Designing a nanobody against a response regulatory domain-containing protein

Target, a response regulatory domain-containing protein (possibly one domain of it): MSSSIEHKTKRLLVVDDEYFNFEMLKAALASKFDVSYADSGQSCLASAIASPPDIILLDVCMPGLDGYDTCRMLKHTPETKNIPVVMVSGLESPSEKQAGFDAGCNAYVVKPFSVGALLEEINTVF

Starting nanobody, numbered sequentially rather than by an antibody scheme: EVQLLESGGGEVQPGGSLRLSCAASGFTFRPYFQSWYRQAPGKQREWVSHIYDDGVTGYAESVKGRFTISRDNAKNTLYLQMSSLRAEDTAVYYCARLYKIGGTARWVWGQGTLVTVKP

Modelled complex:
Amino acid sequence: MSSSIEHKTKRLLVVDDEYFNFEMLKAALASKFDVSYADSGQSCLASAIASPPDIILLDVCMPGLDGYDTCRMLKHTPETKNIPVVMVSGLESPSEKQAGFDAGCNAYVVKPFSVGALLEEINTVF
Amino acid sequence: EVQLLESGGGEVQPGGSLRLSCAASGFTFRPYFQSWYRQAPGKQREWVSHIYDDGVTGYAESVKGRFTISRDNAKNTLYLQMSSLRAEDTAVYYCARLYKIGGTARWVWGQGTLVTVKP
């Protein structure tokens, strides 16, 4: 496949420890994005360094390395620091949202969300 | 292939100190991250600290001010200086490195070293 295309589909990485959440997001987003999946913060870092996506949707509440720490590490890695990160979380307090922005996320979307609201937030970070 | 070997674990009293080491051997590339994780009995493995390729450090909130990560790149060795140890720090401690190899990137893990802080 040619890789010199000026209008290639943007690549979006979904990071969520629950596969069902990925399937829902892929169904909602696949018409506009080439959607891939990482099931942990650790696999997110490995995937994003190996094949940098154009945007990351990052779940906050993950076991082991959580979304806040994952985002901090992405933003300190030369290959990934400029990739927009949209956090997705059920945590909705002002302090929990601020923790996301302090970790370097570019937008924060509270669960549950509509596909339209999610796409609107995604578009704000391009 | 890279092999990571932790050492320096043992038993300590509360308030005590230990220094962990992680030596890398075999053919190695420059890692993106050098990290410490820990796993207490019956719990999920959790991140403790990392040092970036540029030398900047990060710490989990539970260990800030008590643990210090450092490295010696010439010896290919990662360190964790632990002080003011508490019972909740009891765990098997693992070092880990993230490498890019060909078109993939992989975490390489050590076998772990046990730290026991007596109640």

All structures and binding effects here are computed predictions that only experiments could confirm.

1. What does F33H, in the binder's CDR1, do to the starting design? Result: The variant scores far below it. Binder F33 rests against target L45 and M73, both hydrophobic helix residues. With the smaller, more polar histidine there is no reliable model of the complex, so the new contacts are unknown. Weaker hydrophobic packing is a possible cause in this sequence context. The starting sequence remains the working design.

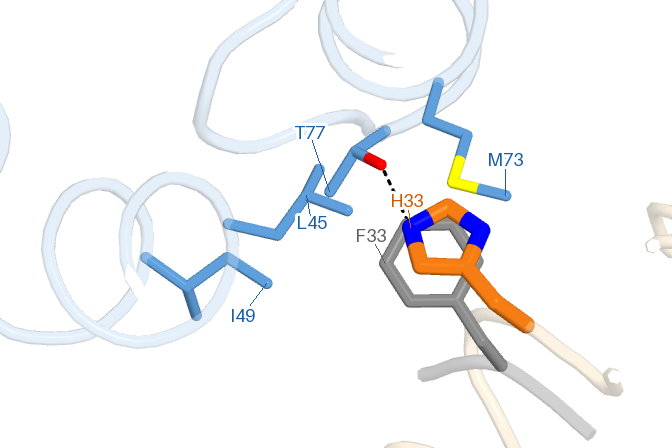
Binder mutation F33H, with the old side chain in gray, the new one in orange, and target L45, I49, M73 and T77 in blue. Each close-up shows one of several predicted models, with close polar atoms joined by dashes; the discussion ignores those that don't recur across predictions.

2. How does the binder fare with W107F in CDR3? Result: This mutation is predicted to diminish binding greatly. Binder W107 lies against target Q42 and L45 and forms a hydrogen bond to the backbone of Q42. Phenylalanine is still aromatic, but it has a smaller surface and lacks the indole NH that can donate such a bond. Either loss could explain why the variant cannot be placed on the target with confidence. W107 stays.

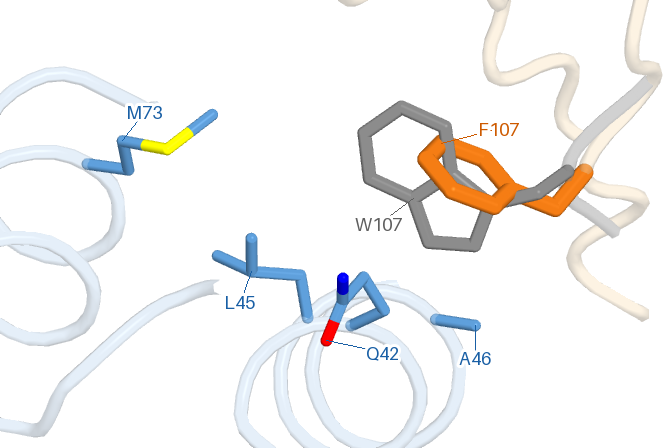
W107F laid onto the earlier design's pose, beside target Q42, L45, A46 and M73.

3. What happens when Y32S in CDR1 is combined with A105P in CDR3? Result: The pair scores far below the working design and is dropped. Binder Y32 touches target I49, T77 and E79 and hydrogen-bonds to E79, while binder A105 sits against target A46. Serine keeps a hydroxyl but has neither the ring nor the reach of tyrosine, and proline restricts the loop backbone. No dependable binding arrangement emerges, and this variant cannot show how much each mutation contributes.

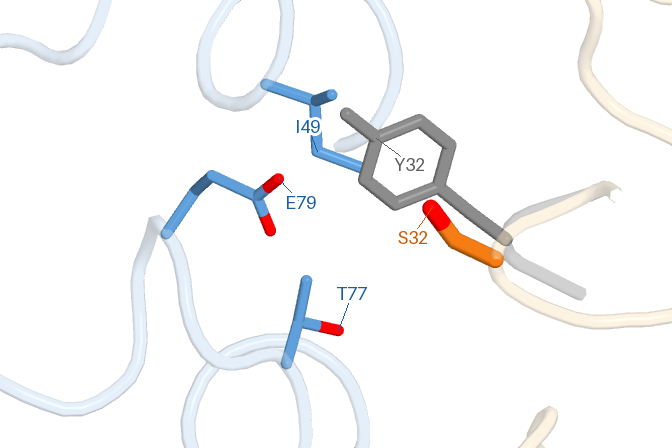
Y32S superimposed on the earlier design's pose, with target I49, T77 and E79.

4. What is the effect of W107V, which puts a short, branched side chain in CDR3? Result: It is predicted to diminish binding sharply, and the working design is unchanged. Valine is hydrophobic, but it probably cannot span the surface that tryptophan covers on target Q42 and L45. Its side chain also has no donor for the Q42 backbone. The modelled complex is too uncertain to show what valine touches instead.

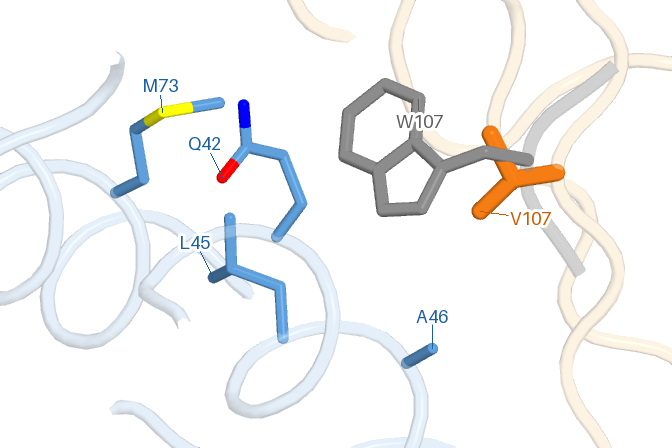
W107V placed on the earlier design's pose, near target Q42, L45, A46 and M73.

5. How does Y52H, in CDR2, compare with the working design? Result: It scores below the working design. Binder Y52 contacts target M73 and H76, whereas histidine keeps only the contact with H76. Elsewhere, binder K100 gains a hydrogen bond to the backbone of target I49, which apparently does not compensate. The larger tyrosine ring seems better suited to reaching the nonpolar methionine, and Y52 is retained.

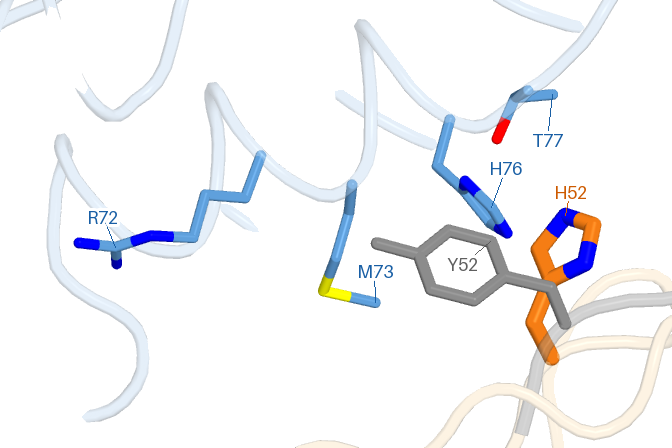
Y52H shown with target R72, M73, H76 and T77.

6. What follows from placing arginine in both CDR1 and CDR3, through Y32R and A105R? Result: Together they are predicted to diminish binding by a wide margin. The variant has no trustworthy pose, so any explanation rests on the old contacts. Arginine at binder position 32 could in principle pair with target E79, but it gives up the ring that lies against target I49 and T77. At binder position 105, a long, charged side chain may crowd target A46. The two effects cannot be separated, and neither mutation is kept.

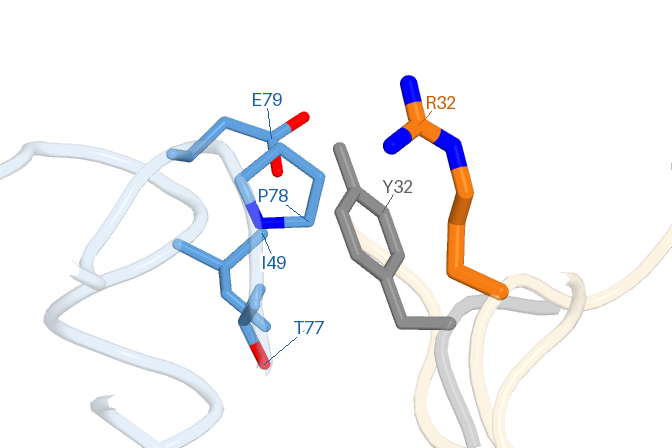
Y32R overlaid on the earlier design's pose, with target I49, T77, P78 and E79.

7. Where does a variant with both Y99D and W107Y in CDR3 stand? Result: It scores far below the working design, and its position on the target is unresolved. Binder Y99 has no consistent contact with the target, though an aspartate there could alter the loop's shape. Tyrosine at position 107 can donate a hydrogen bond, but from a different place than tryptophan does, so it may miss the backbone of target Q42. Either mutation or both could be responsible, and both are set aside.

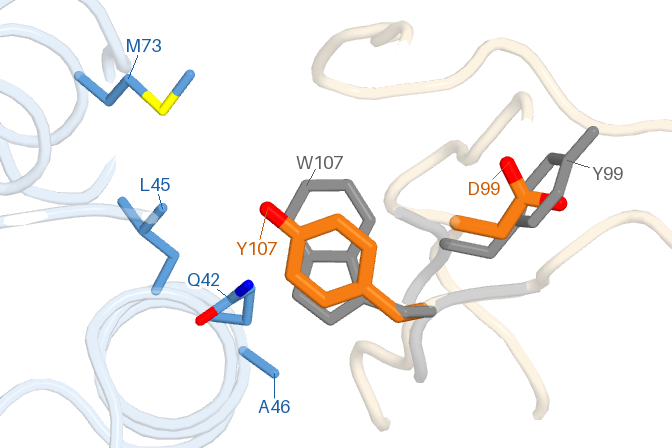
W107Y and Y99D, with target Q42, L45, A46 and M73.

8. What does A105L do as a single mutation in CDR3? Result: Leucine here is predicted to diminish binding severely. Binder A105 meets target A46 on a helix, and a contact between alanines implies that the two backbones are close. Leucine may not fit in that space, although there is no reliable structure in which to check for a clash. The working design keeps alanine.

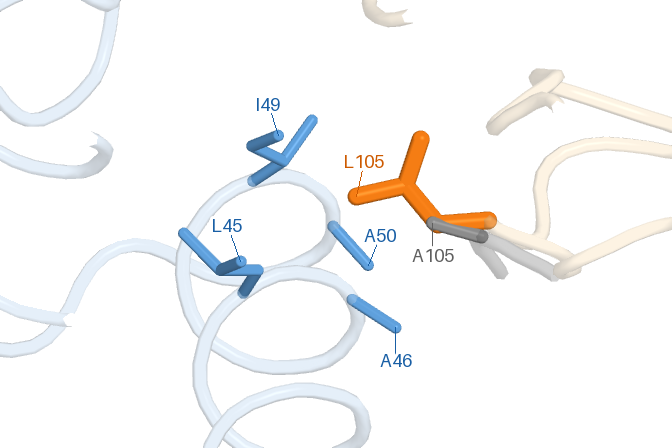
A105L laid onto the earlier design's pose, next to target L45, A46, I49 and A50.

9. How does the design respond to W107L? Result: The variant scores well below the working design, a large drop, and is discarded. Leucine offers more hydrophobic surface than valine, yet it too yields no credible arrangement with the target. The likely reason is the same: it reproduces neither the broad, flat face against target Q42 and L45 nor the hydrogen bond to the Q42 backbone.

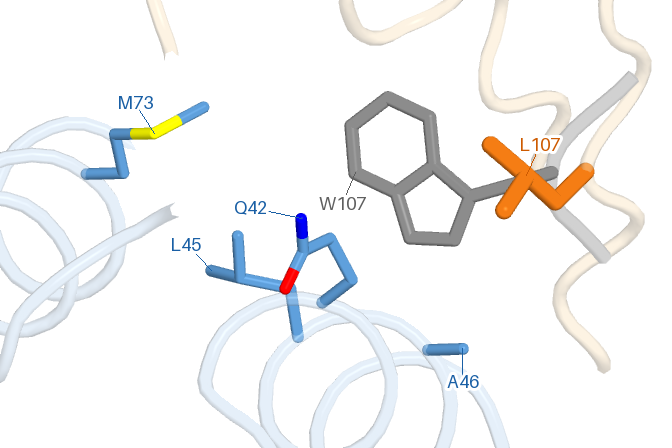
W107L superimposed on the earlier design's pose, with target Q42, L45, A46 and M73.

10. What about a polar side chain at the same position, W107N? Result: This is also predicted to diminish binding greatly, and the binding geometry is again uncertain. Asparagine has an NH donor, but it is short and offers little nonpolar surface to target L45. Taken together, the replacements suggest that this site needs the size, shape and donor placement of tryptophan all at once. The working design is still the starting sequence.

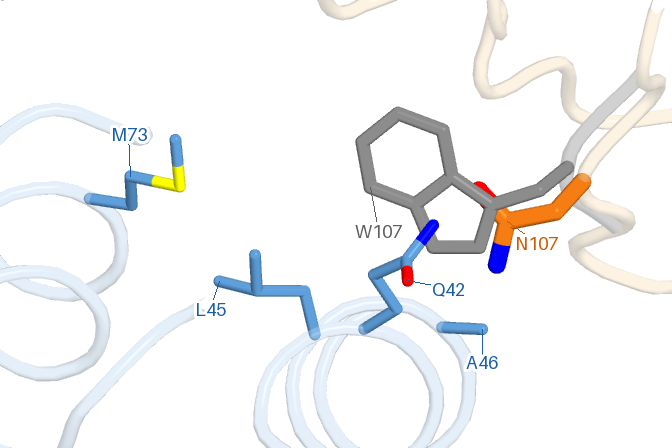
W107N beside target Q42, L45, A46 and M73.

11. What comes of V56E in CDR2? Result: The variant scores above the working design. Binder V56 leans on target H76, and glutamate keeps the same partner, so the contacts alone do not explain the gain. A carboxylate may suit the polar, sometimes positively charged histidine ring better than the methyl groups of valine do. V56E becomes part of the working design.

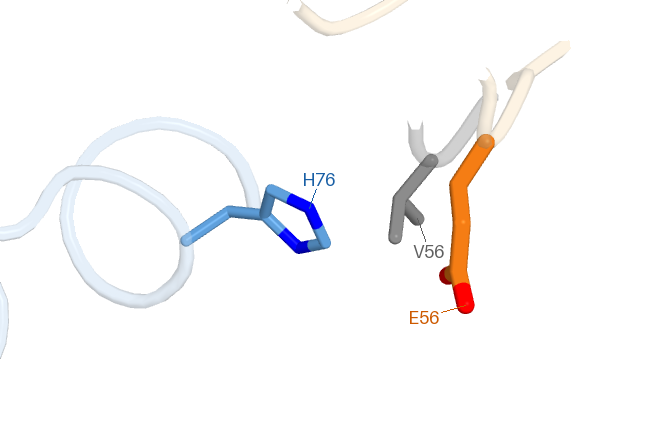
V56E next to target H76.

12. With E56 in place, what does F33H do? Result: It scores about level with the working design. Binder H33 keeps the contact with target M73, loses the one with L45 and forms a hydrogen bond to T77. Binder L98 now reaches target I49, binder E56 trades its packing against target H76 for a hydrogen bond, and binder D54 loses its own hydrogen bond to H76. These gains and losses may roughly cancel. The contrast with variant 1 shows that a mutation's predicted effect can depend on the rest of the sequence. The working design is left as it is.

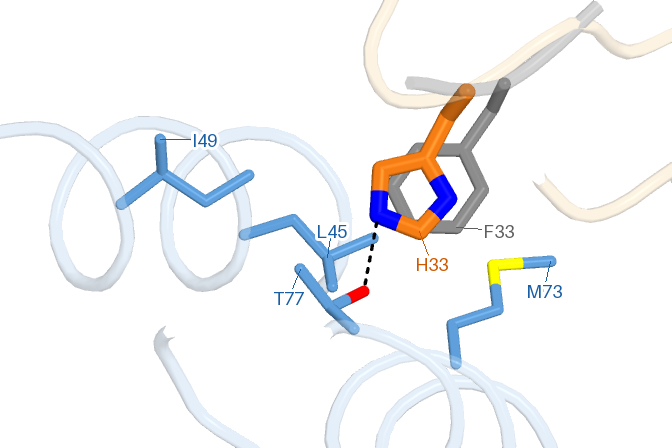
F33H among target L45, I49, M73 and T77.

13. What is the consequence of shortening a CDR3 side chain with L98V? Result: The mutation is predicted to diminish binding steeply. Binder L98 nestles against target L45 and A46, a nonpolar patch on a helix. Valine is similar in chemistry, but it is shorter and branches closer to the backbone, so it may fall short of the patch. The variant has no dependable pose to confirm this, and L98 stays.

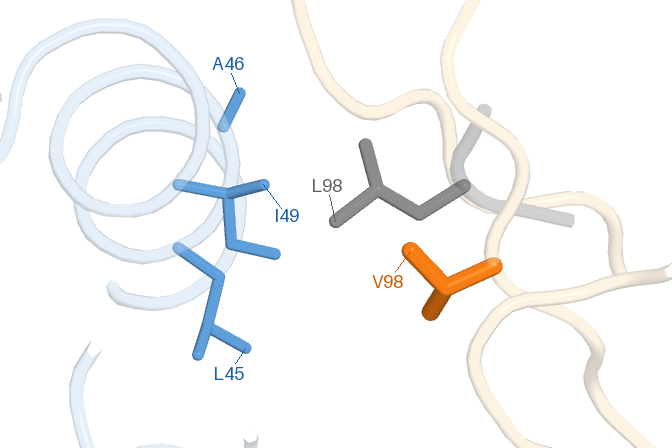
L98V with target L45, A46 and I49.

14. How do Y52F in CDR2 and T104Y in CDR3 perform together? Result: The pair scores below the working design. Binder F52 touches target M73 and H76 just as tyrosine does, and binder position 104 only grazes target A50 with either side chain. Binder E56 switches from packing against target H76 to hydrogen-bonding with it. These small differences do not clearly account for the decline, which could come from the missing hydroxyl at 52, the added bulk at 104 or both. Neither mutation is carried forward.

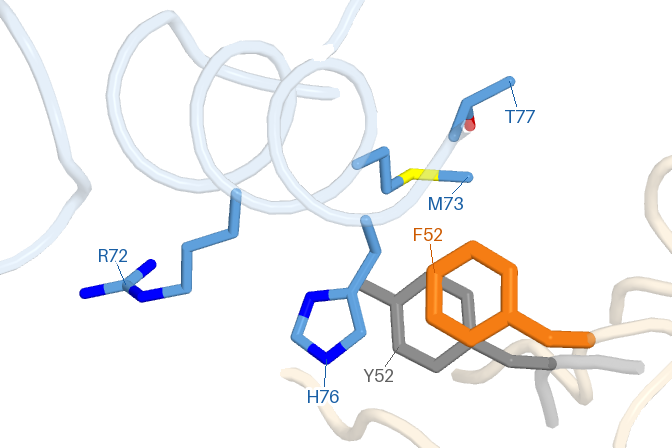
Y52F alongside target R72, M73, H76 and T77.

15. What happens when F33L puts an aliphatic side chain in CDR1? Result: The variant scores far below the working design and is not adopted. Whereas binder F33 contacts target L45 and M73, leucine finds no lasting partner. The binder shifts on the target, and its Y32 loses both its packing against target I49 and E79 and its hydrogen bond to E79. Since histidine is tolerated in this same background, a flat ring at 33 may matter more than hydrophobicity for seating CDR1, although variant 1 shows that a ring is not always enough.

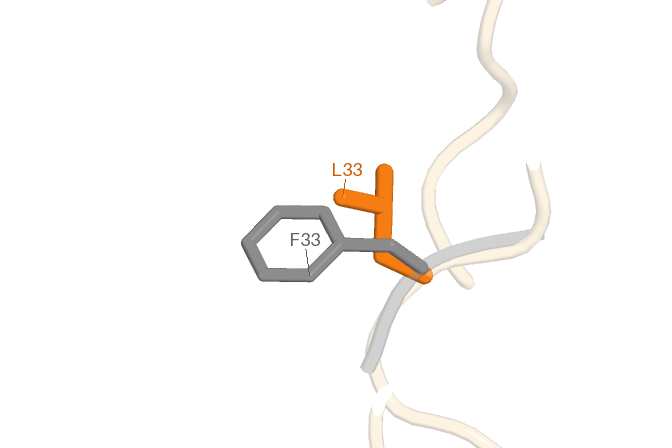
F33L with the old binder laid onto the new pose, and no target residue close enough to be drawn.

16. What does R30P, also in CDR1, change? Result: It is predicted to boost binding. Neither arginine nor proline at binder position 30 makes a persistent contact with the target, so the interface offers no direct explanation. Proline may steady the loop that presents binder residues 32 and 33, or removing a positive charge may help. R30P joins V56E in the working design.

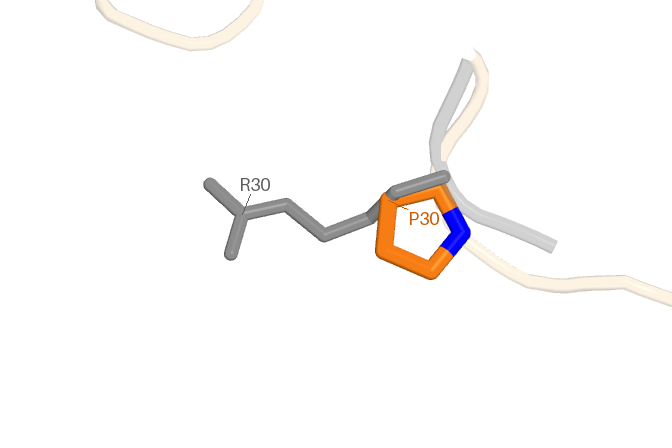
R30P in the binder, with no target residue near enough to be shown.

17. How does F33H in CDR1 fare together with D53P in CDR2? Result: The combination scores above the working design. Binder H33 retains the contact with target L45, gives up M73 and hydrogen-bonds to T77. Binder D53 has no regular partner on the target, whereas P53 settles against target P78, a nonpolar meeting of proline rings. In addition, the backbone of binder W47 hydrogen-bonds to that of target G64, binder K100 forms a salt bridge with target E79, and binder A105 reaches target I49. This suggests a closer fit across the interface. Neither mutation is tested alone in this background, so the gain belongs to the pair, and both are kept.

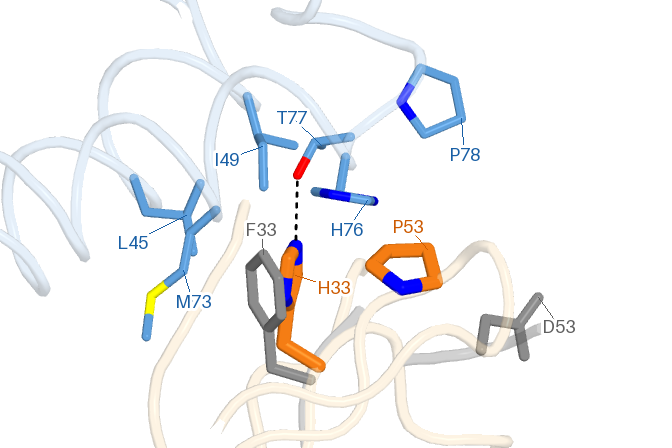
F33H and D53P, with target L45, I49, M73, H76, T77 and P78.

The best design overall is variant 17, which carries R30P, F33H, D53P and V56E. It scores far above the starting nanobody, and its interface is predicted with confidence.

Final sequence: EVQLLESGGGEVQPGGSLRLSCAASGFTFPPYHQSWYRQAPGKQREWVSHIYPDGETGYAESVKGRFTISRDNAKNTLYLQMSSLRAEDTAVYYCARLYKIGGTARWVWGQGTLVTVKP

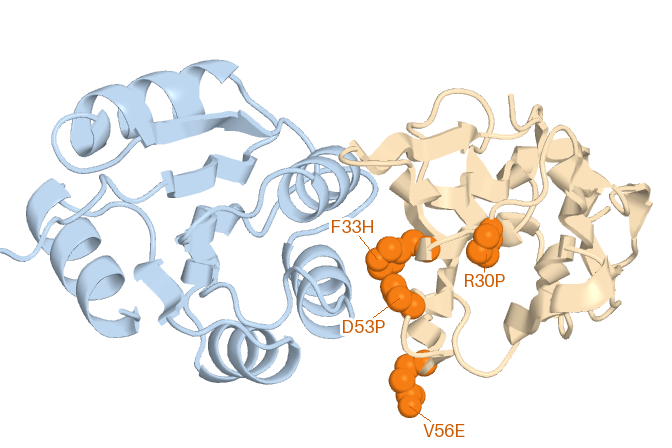
The whole final complex, with the target in pale blue, the binder in pale orange and the side chains that differ from the start as orange spheres.

Against this target, the predictions favor a closely fitted, mostly hydrophobic CDR3 along the helix bearing target Q42, L45, A46 and I49. That means tryptophan at binder position 107 for broad packing and a hydrogen bond to the target backbone, leucine at 98 for reach, and a small alanine at 105. The binder's framework also takes part, with Y37 on target Q42, Q44 on target P63, and W47 on target G64, L65, D69 and M73, though no variant tests these positions.

Around target M73 to E79, the predictions favor rings combined with well-placed polar groups. Binder Y32 covers target I49, T77 and E79, binder K100 pairs with that glutamate, and binder Y52 spans target M73 and H76. Glutamate is preferred to valine at binder position 56, beside target H76, and proline to arginine at 30, away from direct contact. Binder position 33 appears to need a flat ring: phenylalanine in the starting context, or histidine bonded to target T77 in a design that also has E56, best of all with P30 and P53.

The predictions argue against replacing binder W107, shortening L98, enlarging A105, or putting leucine at 33 or histidine at 52. Replacing Y32 also looks unfavorable, though it is only tried alongside mutations at 105. Even conservative swaps can be costly in these models, so matching the shape of this surface appears to matter as much as matching its chemistry.